Substitutions in a nanobody against a bacterial nucleotidyltransferase domain

The target, a bacterial polymerase beta nucleotidyltransferase domain-containing protein: MSASSREILAELKALLAHRFGEEVQQVMLFGSQSQGTATEDFDYDILVVLQHEYDWRKEKQIINACYHLDLKYDILTDVKVISLNELHSPKGQQPYIVNALQKGMSV

The starting nanobody (VHH): QVQLVESGGGLVQVGGSLRLSCVVSGSIFRFFGTGWYRQAPGKRREMVADIDFDGKINYAGSVKGRFTISRDNAKKTSYLQMNNVKPEDTGVYYCRLRESGTYWGQGTQVTVSS

Folding the sequences together gives this model.
């Protein structure tokens, strides 16, 4: 993972923490950007872990906030949202969640 | 589940116009970000136009004033009106839907010829 990817992830976490406070528990980069295997340096797979259950409106607010970074850095954030309860349920056993938790990078 | 089908691509002469359409199934379209991206051979995929869930519209500088993005929530369709096209507009155009994850269409080829 490049130094610019770490800086982008750190800025995203700061943005979400500022906007949503303690509700945002973790922000992780996963997929090719986290492992240094990206063939294009603008696709970012992001997992956002929330403290509480959320509805579609909260989810869209988070995704739309991430769009700020898409514009700023000319990148594509592919943002997925999960709650702590969902993470500890069968939903948390989905391959992309497991991959993010095992091989992803957080700041 | 969510599927995006682009149409309207093809051959267009320099200075001409073309309208691309993207039909979305299986989501609440008007509350999600929708956008158009393009990729020319040997270049990376770049944003062309986007509407966020608040309705704010953004354009790449290279297309501002020539292209117009719009959507029809009743038809669950996003449009890209391309006017006064230039050779550098040639590429594969992709519809994007932002929600829990990103969804892409298969792409539609636009070729600008003199």
């Amino acid at each position: 993972m490049s130094a610019s990817s770490r800086e982008i992830l750190a800025e995203l976490k700061a943005l979400l923490a500022h906007r949503f406070g303690e509700e945002v528990q973790q922000v992780m980069l996963f997929g090719s950007q986290s492992q240094g295997t990206a063939t294009e340096d603008f696709d970012y797979d992001i997992l956002v872990v929330l403290q509480h259950e959320y509805d579609w409106r909260k989810e869209k607010q988070i995704i739309n906030a991430c769009y700020h970074l898409d514009l700023k850095y000319d990148i594509l954030t592919d943002v997925k949202v999960i709650s702590l309860n969902e993470l500890h349920s069968p939903k948390g056993q989905q391959p992309y969640i497991v991959n993010a938790l095992q091989k992803g990078m957080s700041v | 589940q969510v599927q995006l089908v682009e149409s309207g691509g093809g051959l267009v002469q320099v200075g001409g116009s073309l309208r691309l359409s993207c039909v979305v199934s299986g989501s609440i379209f008007r509350f999600f970000g929708t956008g158009w991206y393009r990729q020319a051979p040997g270049k990376r995929r770049e944003m062309v136009a986007d509407i966020d869930f608040d309705g704010k519209i953004n354009y790449a500088g290279s297309v501002k004033g020539r292209f117009t993005i719009s959507r029809d929530n009743a038809k669950k369709t996003s449009y890209l009106q391309m006017n006064n096209v230039k050779p550098e507009d040639t590429g594969v155009y992709y519809c994007r839907l932002r929600e829990s994850g990103t969804y892409w269409g298969q792409g539609t080829q636009v070729t600008v010829s003199s």

The site on the target spans helical residues (Trp56, Glu59, Lys60, Ile63, Asn64, Tyr67, Asp70, Leu71), a strand from Leu76 to Val81, and the loop residues Glu40, Phe42 and Asp74. Numbering is sequential along each chain and follows no antibody scheme.

Nothing here is measured in a lab: structures and outcomes alike are computed. Each candidate is made from the incumbent, the best design so far, and compared with it. The first incumbent is the starting nanobody, which cannot be placed on the target with confidence.

Change arginine 98 to alanine in CDR3, and the result is a predicted decline in binding. A long, positive side chain shrinks to a methyl group, but neither version has a reliable pose, so no lost contact can be identified. Arg98 stays.

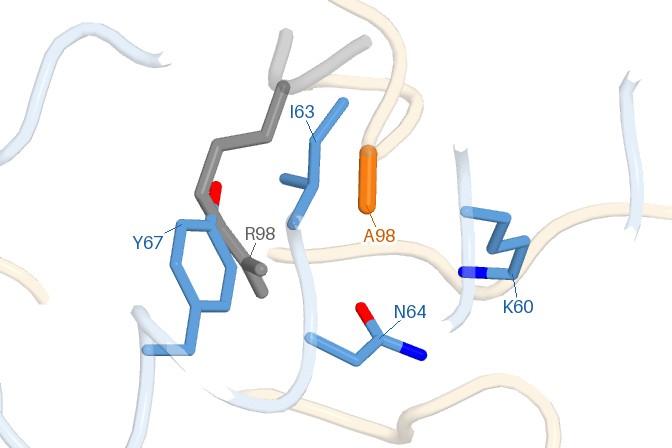
Arginine 98 to alanine beside the target's Lys60, Ile63, Asn64 and Tyr67, with the old side chain gray, the new one orange and target residues blue. Here and below, any dashes link polar atoms that lie close in one sampled model; the text goes by what most predictions agree on, which may be fewer bonds.

Relative to the incumbent, phenylalanine 53 to leucine with asparagine 58 to serine weakens the modelled association. Both CDR2 side chains get smaller. With the placement still uncertain, contacts offer no explanation, and the pair is dropped.

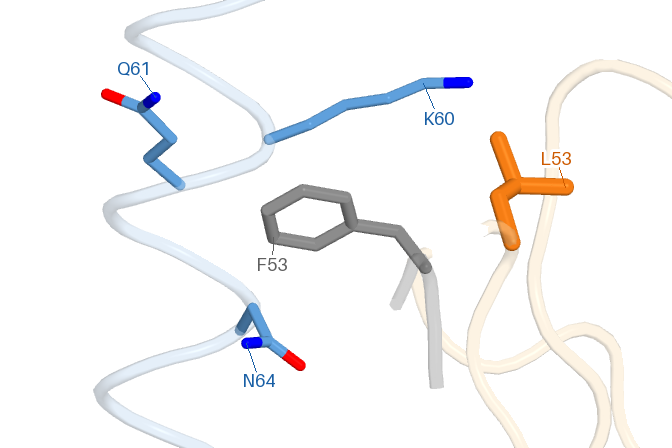
Phenylalanine 53 to leucine, with the target's Lys60, Gln61 and Asn64.

The candidate carrying lysine 56 to serine in CDR2 and threonine 102 to serine in CDR3 shows essentially unchanged predicted binding. Removing a charge and a methyl group does not settle the nanobody on the target, and the incumbent stands.

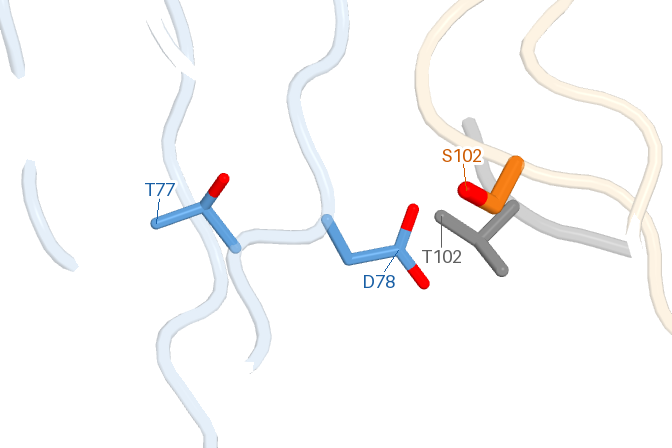
Threonine 102 to serine, with the target's Thr77 and Asp78.

Aspartate 50 to glutamate in CDR2, together with serine 100 to leucine in CDR3, is predicted to weaken binding. One substitution lengthens an acid and the other trades a hydroxyl for hydrophobic bulk. There is no dependable pose to show which matters, and neither is kept.

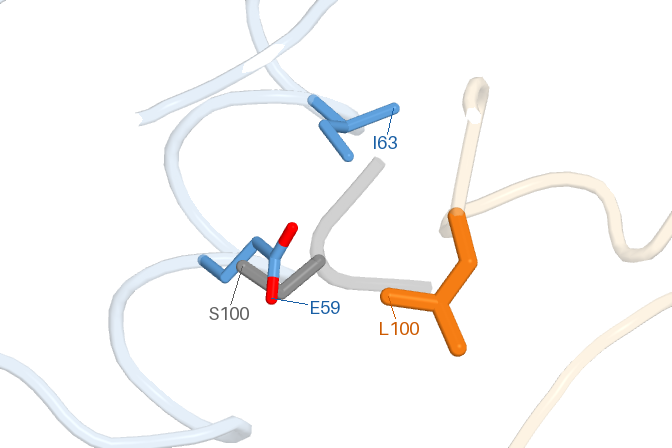
Serine 100 to leucine near the target's Glu59 and Ile63, with the old binder laid onto the new pose.

Introduce asparagine 58 to leucine and serine 100 to aspartate, and expected binding declines. CDR2 loses a polar amide while CDR3 gains a negative charge. The complex remains too uncertain to supply a reason, so the starting sequence continues.

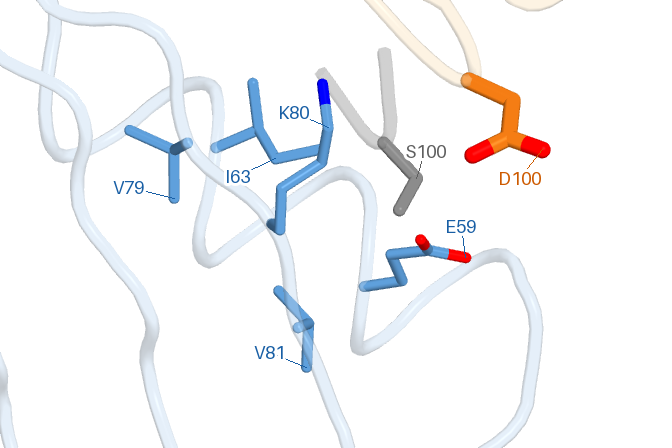
Serine 100 to aspartate, with the target's Glu59, Ile63, Val79, Lys80 and Val81.

Against the incumbent, glycine 33 to alanine in CDR1 with threonine 102 to serine strengthens the predicted association. A confident pose now appears, in which the binder's Ser102 hydrogen-bonds to the target's Asp78 through both backbone and side chain. A small hydroxyl is a natural partner for that carboxylate. Ala33 makes no lasting contact, though it may stiffen its loop. Since Ser102 brought no gain in its earlier pairing, neither substitution can take sole credit. Both enter the new incumbent.

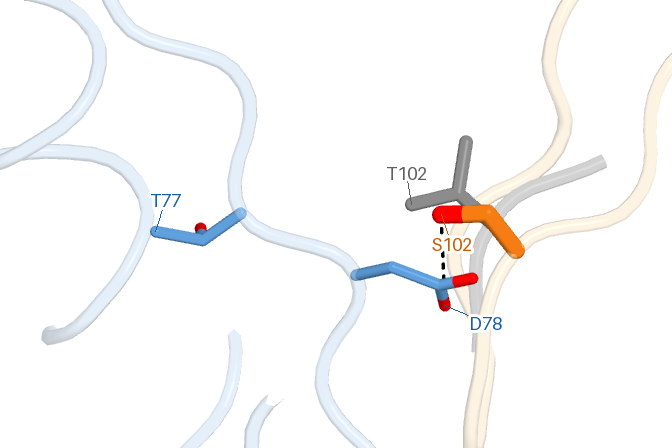
Threonine 102 to serine alongside Thr77 and Asp78 of the target.

The candidate with alanine 33 to glycine and glutamate 99 to alanine in CDR3 shows about the same modelled binding. Position 33 stays out of contact, and Ala99, like the glutamate, only grazes the target's Glu59, Ile63 and Val79. Elsewhere the binder's Phe31 comes to rest on the target's Trp56, and Phe32 on Glu59 and Lys60. Meanwhile the binder's Asp52 and Asp54 let go of Asn64, and Phe53 leaves Ile63. The gains in CDR1 may offset the losses in CDR2. The incumbent is retained.

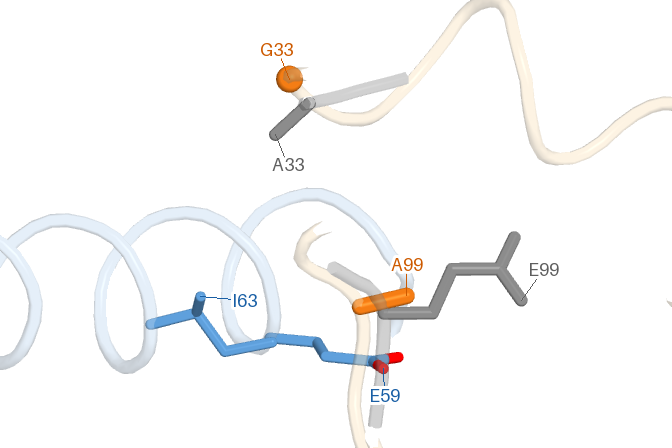
Glutamate 99 to alanine and alanine 33 to glycine, with the target's Glu59 and Ile63.

Phenylalanine 53 to glutamine, combined with glutamate 99 to serine, is predicted to strengthen binding. Phe53 lay against the target's Lys60, Ile63 and Asn64, whereas Gln53 touches only Lys60. Ser99 keeps the same glancing contacts as Glu99. Again the binder's Phe31 and Phe32 settle onto the helix and Asp52 and Asp54 release Asn64, and a salt bridge from its Arg96 to the target's Asp70 also goes. Removing an acid near the target's Glu59 could ease repulsion, but the Ala99 candidate did that without a gain, so the cause is unresolved. Both substitutions carry forward.

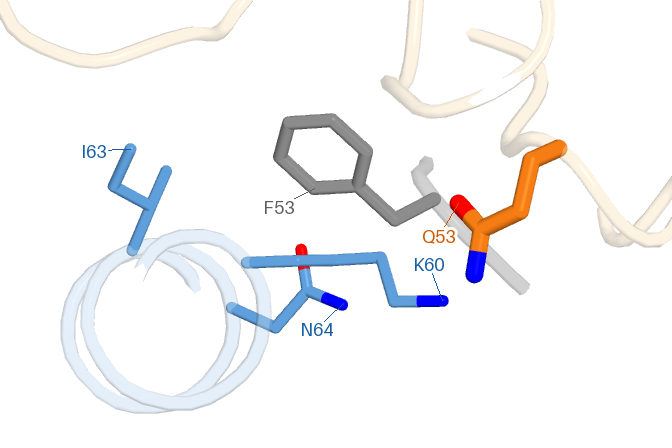
Phenylalanine 53 to glutamine, with the target's Lys60, Ile63 and Asn64.

Change asparagine 58 to tyrosine, and predicted binding falls. The binder's Asn58 rests against the target's Leu71, and the tyrosine reaches Tyr67 as well. The added contact does not explain the decline, though the ring may be an awkward fit here. Asn58 stays.

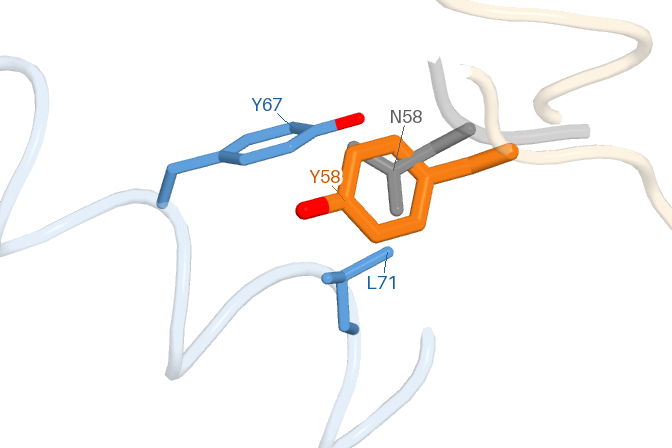
Asparagine 58 to tyrosine, with the target's Tyr67 and Leu71.

Relative to the incumbent, serine 99 to tyrosine greatly weakens the modelled association. Ser99 only brushes the target's Glu59, Ile63 and Val79, yet with tyrosine the nanobody has no reliable placement. Glutamate, alanine and serine all permit a pose, which suggests that this spot between helix and strand cannot house a rigid ring. Ser99 is kept.

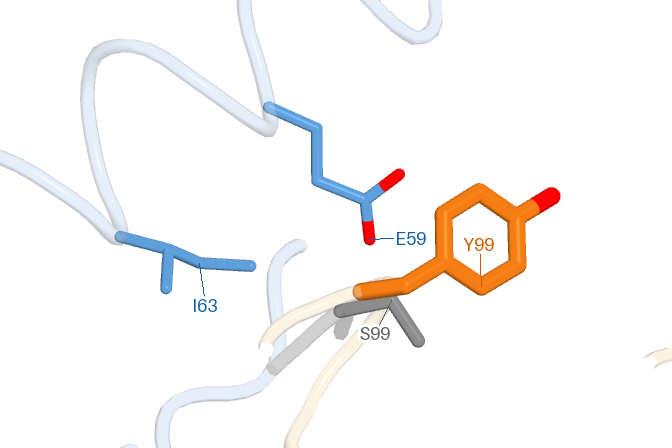
Serine 99 to tyrosine, with the target's Glu59 and Ile63.

The candidate combining arginine 98 to asparagine and serine 100 to tyrosine shows sharply reduced predicted binding. In the incumbent, Arg98 lies along the target's Ile63 and Tyr67. Ser100 sits against the target's Glu59, hydrogen-bonds to it through its own backbone, and donates its hydroxyl to a hydrogen bond with the backbone of Val81. The candidate loses the pose. Asparagine may be too short, tyrosine too large, or both, and the pair is discarded.

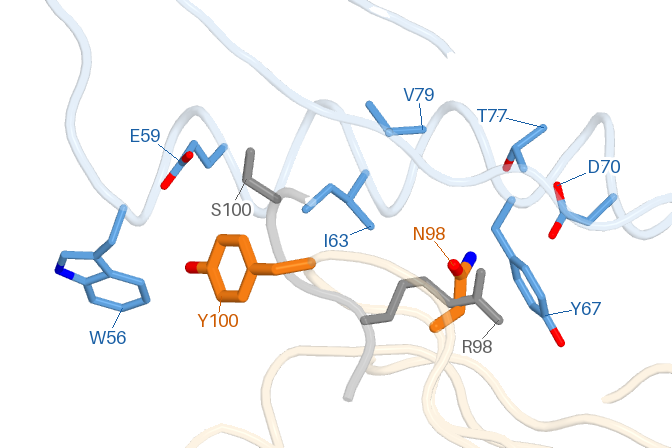
Serine 100 to tyrosine and arginine 98 to asparagine, with target residues including Glu59, Ile63, Tyr67 and Val79.

Phenylalanine 31 to aspartate in CDR1 is predicted to weaken binding. Asp31 still touches the target's Trp56, but a carboxylate is probably a poorer partner for an indole than a hydrophobic ring is. The binder's Phe32 comes off the target's Glu59, and Ser100 gives up its bond to Val81 and swaps its backbone bond to Glu59 for a side-chain one. The Arg96 salt bridge to the target's Asp70 returns, apparently without making up the loss. Phe31 stays.

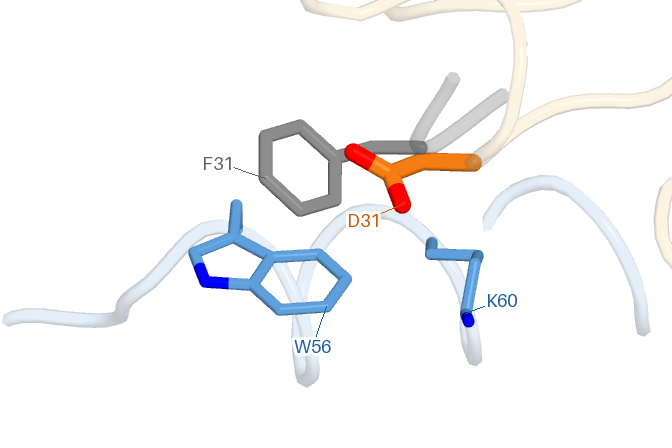
Phenylalanine 31 to aspartate, with the target's Trp56 and Lys60.

Introduce phenylalanine 31 to leucine, and there is no real shift in expected binding. Leucine covers the target's Trp56 as phenylalanine does. Read alongside the aspartate result, this suggests that the position needs hydrophobic surface and can do without aromaticity. The incumbent keeps Phe31.

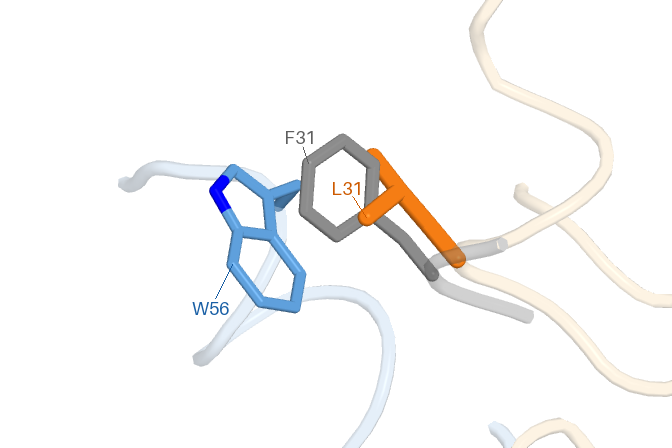
Phenylalanine 31 to leucine, with the target's Trp56.

Compared with the incumbent, serine 100 to threonine with serine 102 to methionine greatly weakens the predicted association. The two serines link CDR3 to the target's Glu59, Val81 and Asp78, and the candidate has no trustworthy pose. Threonine keeps a hydroxyl but adds a branch that may crowd the site, while methionine cannot replace the side-chain hydrogen bond to Asp78. Either could be responsible, and both serines remain.

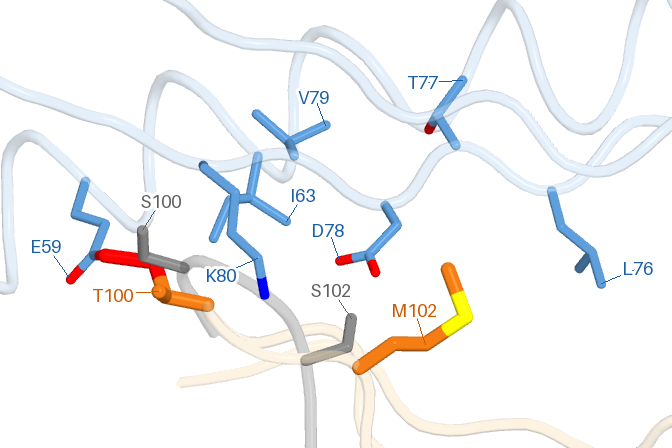
Serine 100 to threonine and serine 102 to methionine, with the target's Glu59, Ile63 and Leu76 through Lys80.

The candidate with lysine 56 to serine alone shows much improved modelled binding. Neither side chain holds a steady contact with the target, so the effect looks indirect. The target's Lys60 gains a salt bridge from the binder's Asp52, a hydrogen bond from the Phe31 backbone, and another from Gln53, which previously just leaned on it. Removing a positive charge from CDR2 plausibly makes the loop more welcoming to that lysine. The same substitution made no difference when paired with Ser102 in the starting sequence, so its value seems to depend on the other changes. Ser56 joins the incumbent.

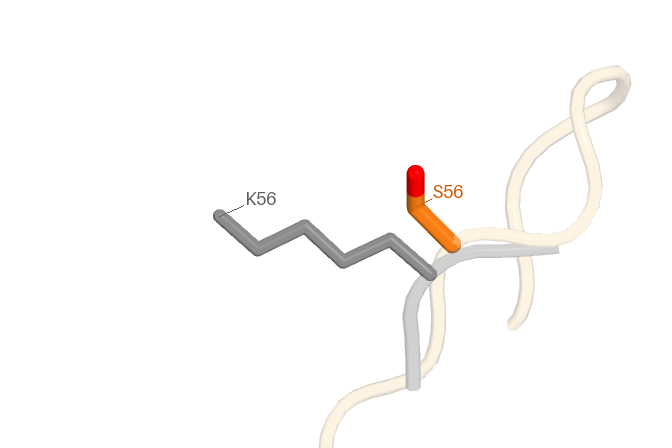
Lysine 56 to serine, with no target residue close enough to be drawn.

Aspartate 52 to threonine in CDR2 is predicted to weaken binding severely. The neutral threonine cannot form the salt bridge to the target's Lys60, and the pose is no longer dependable. As the only substitution, it points to that charge pair as an anchor. Asp52 stays.

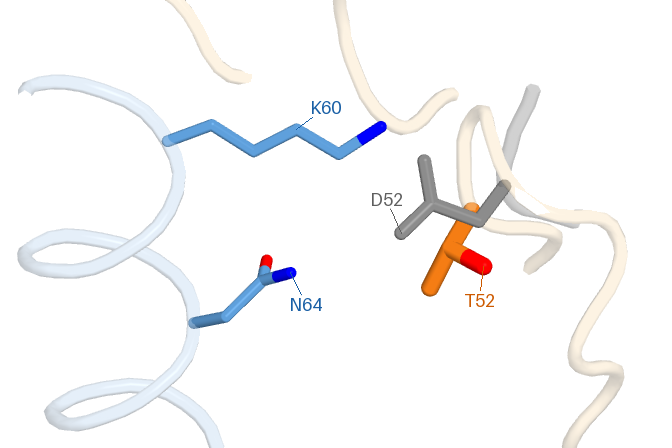
Aspartate 52 to threonine near the target's Lys60 and Asn64, with the variant laid onto the earlier design's pose.

Change aspartate 52 to tyrosine and glutamine 53 to tryptophan, and the result is a steep predicted decline. Two large rings replace the side chains that hold the target's Lys60 by a salt bridge and a hydrogen bond, and no clear placement survives. Losing Asp52 may be enough, as the threonine suggests, so little can be concluded about tryptophan. Neither is adopted.

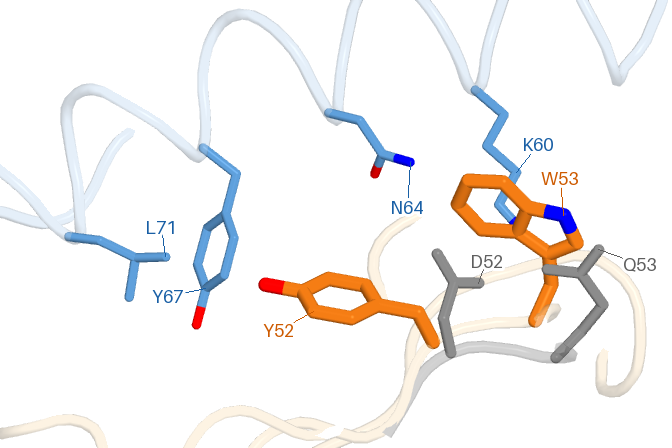
Aspartate 52 to tyrosine and glutamine 53 to tryptophan near the target's Lys60, Asn64, Tyr67 and Leu71, with the variant laid onto the earlier design's pose.

Relative to the incumbent, arginine 96 to histidine with glycine 101 to tyrosine greatly weakens the computed association. Both CDR3 residues engage the target's strand: Arg96 hydrogen-bonds to the backbone of Thr77, and Gly101 pairs backbone to backbone with Val79. The candidate cannot be placed reliably. Histidine may lack the reach, and a tyrosine side chain may obstruct the close approach that glycine allows, but the effects cannot be separated. The incumbent stands.

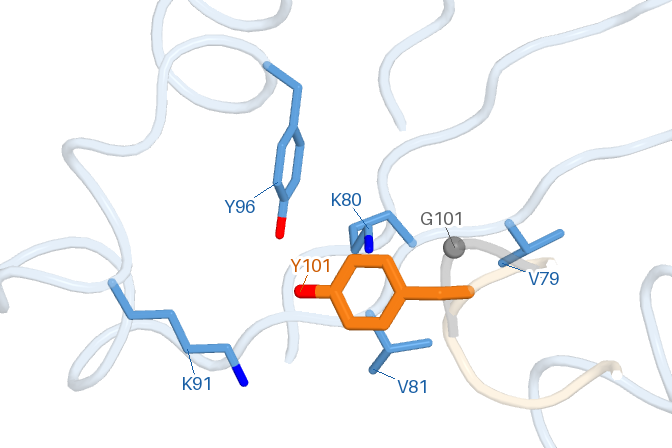
Glycine 101 to tyrosine near the target's Val79, Lys80, Val81, Lys91 and Tyr96, with the variant laid onto the earlier design's pose.

The best design overall carries Ala33, Gln53, Ser56, Ser99 and Ser102. It has a confidently modelled interface and is predicted to bind far better than the start.

Its sequence: QVQLVESGGGLVQVGGSLRLSCVVSGSIFRFFATGWYRQAPGKRREMVADIDQDGSINYAGSVKGRFTISRDNAKKTSYLQMNNVKPEDTGVYYCRLRSSGSYWGQGTQVTVSS

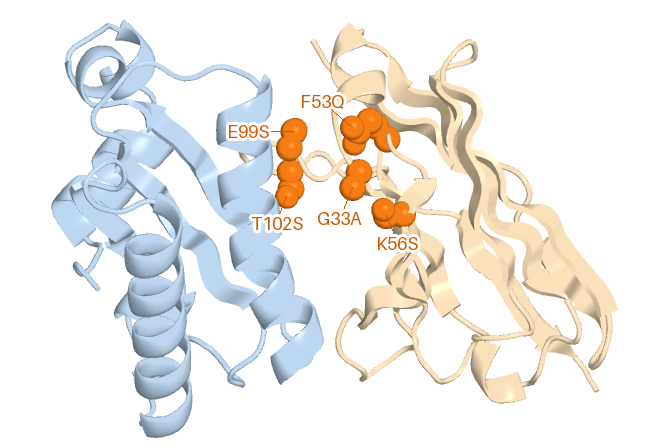
The whole final complex, with the target pale blue, the binder pale orange and the side chains that differ from the start as orange spheres.

Along the target's strand, the predictions favor a compact CDR3 that can hydrogen-bond at close range: Ser100 to Val81, Gly101 to Val79 and Ser102 to Asp78, with a small residue at 99. Long arginines flank this stretch, Arg96 reaching the target's Thr77 and Arg98 lying over Ile63 and Tyr67 while bonding to Asn64. Much of this evidence comes from paired substitutions, so it supports the arrangement more firmly than each residue.

On the helix, the predictions favor an acid at binder position 52 and a polar partner at 53 for the target's Lys60, with serine preferred to lysine at binder position 56. The target's Trp56 suits a hydrophobic residue at 31, either phenylalanine or leucine, with Phe32 alongside. The binder's Asp50 hydrogen-bonds to the target's Tyr67. Framework residues, never varied here, complete the modelled interface: Tyr37 and Trp104 rest on the target's Leu76, and Arg44 meets Phe42 and forms a salt bridge with Asp74. The changes to avoid, by these predictions, are losing the acid at 52, placing an acid at 31, putting tyrosine at 58, shortening the CDR3 arginines, and adding bulk to the small residues from 99 to 102.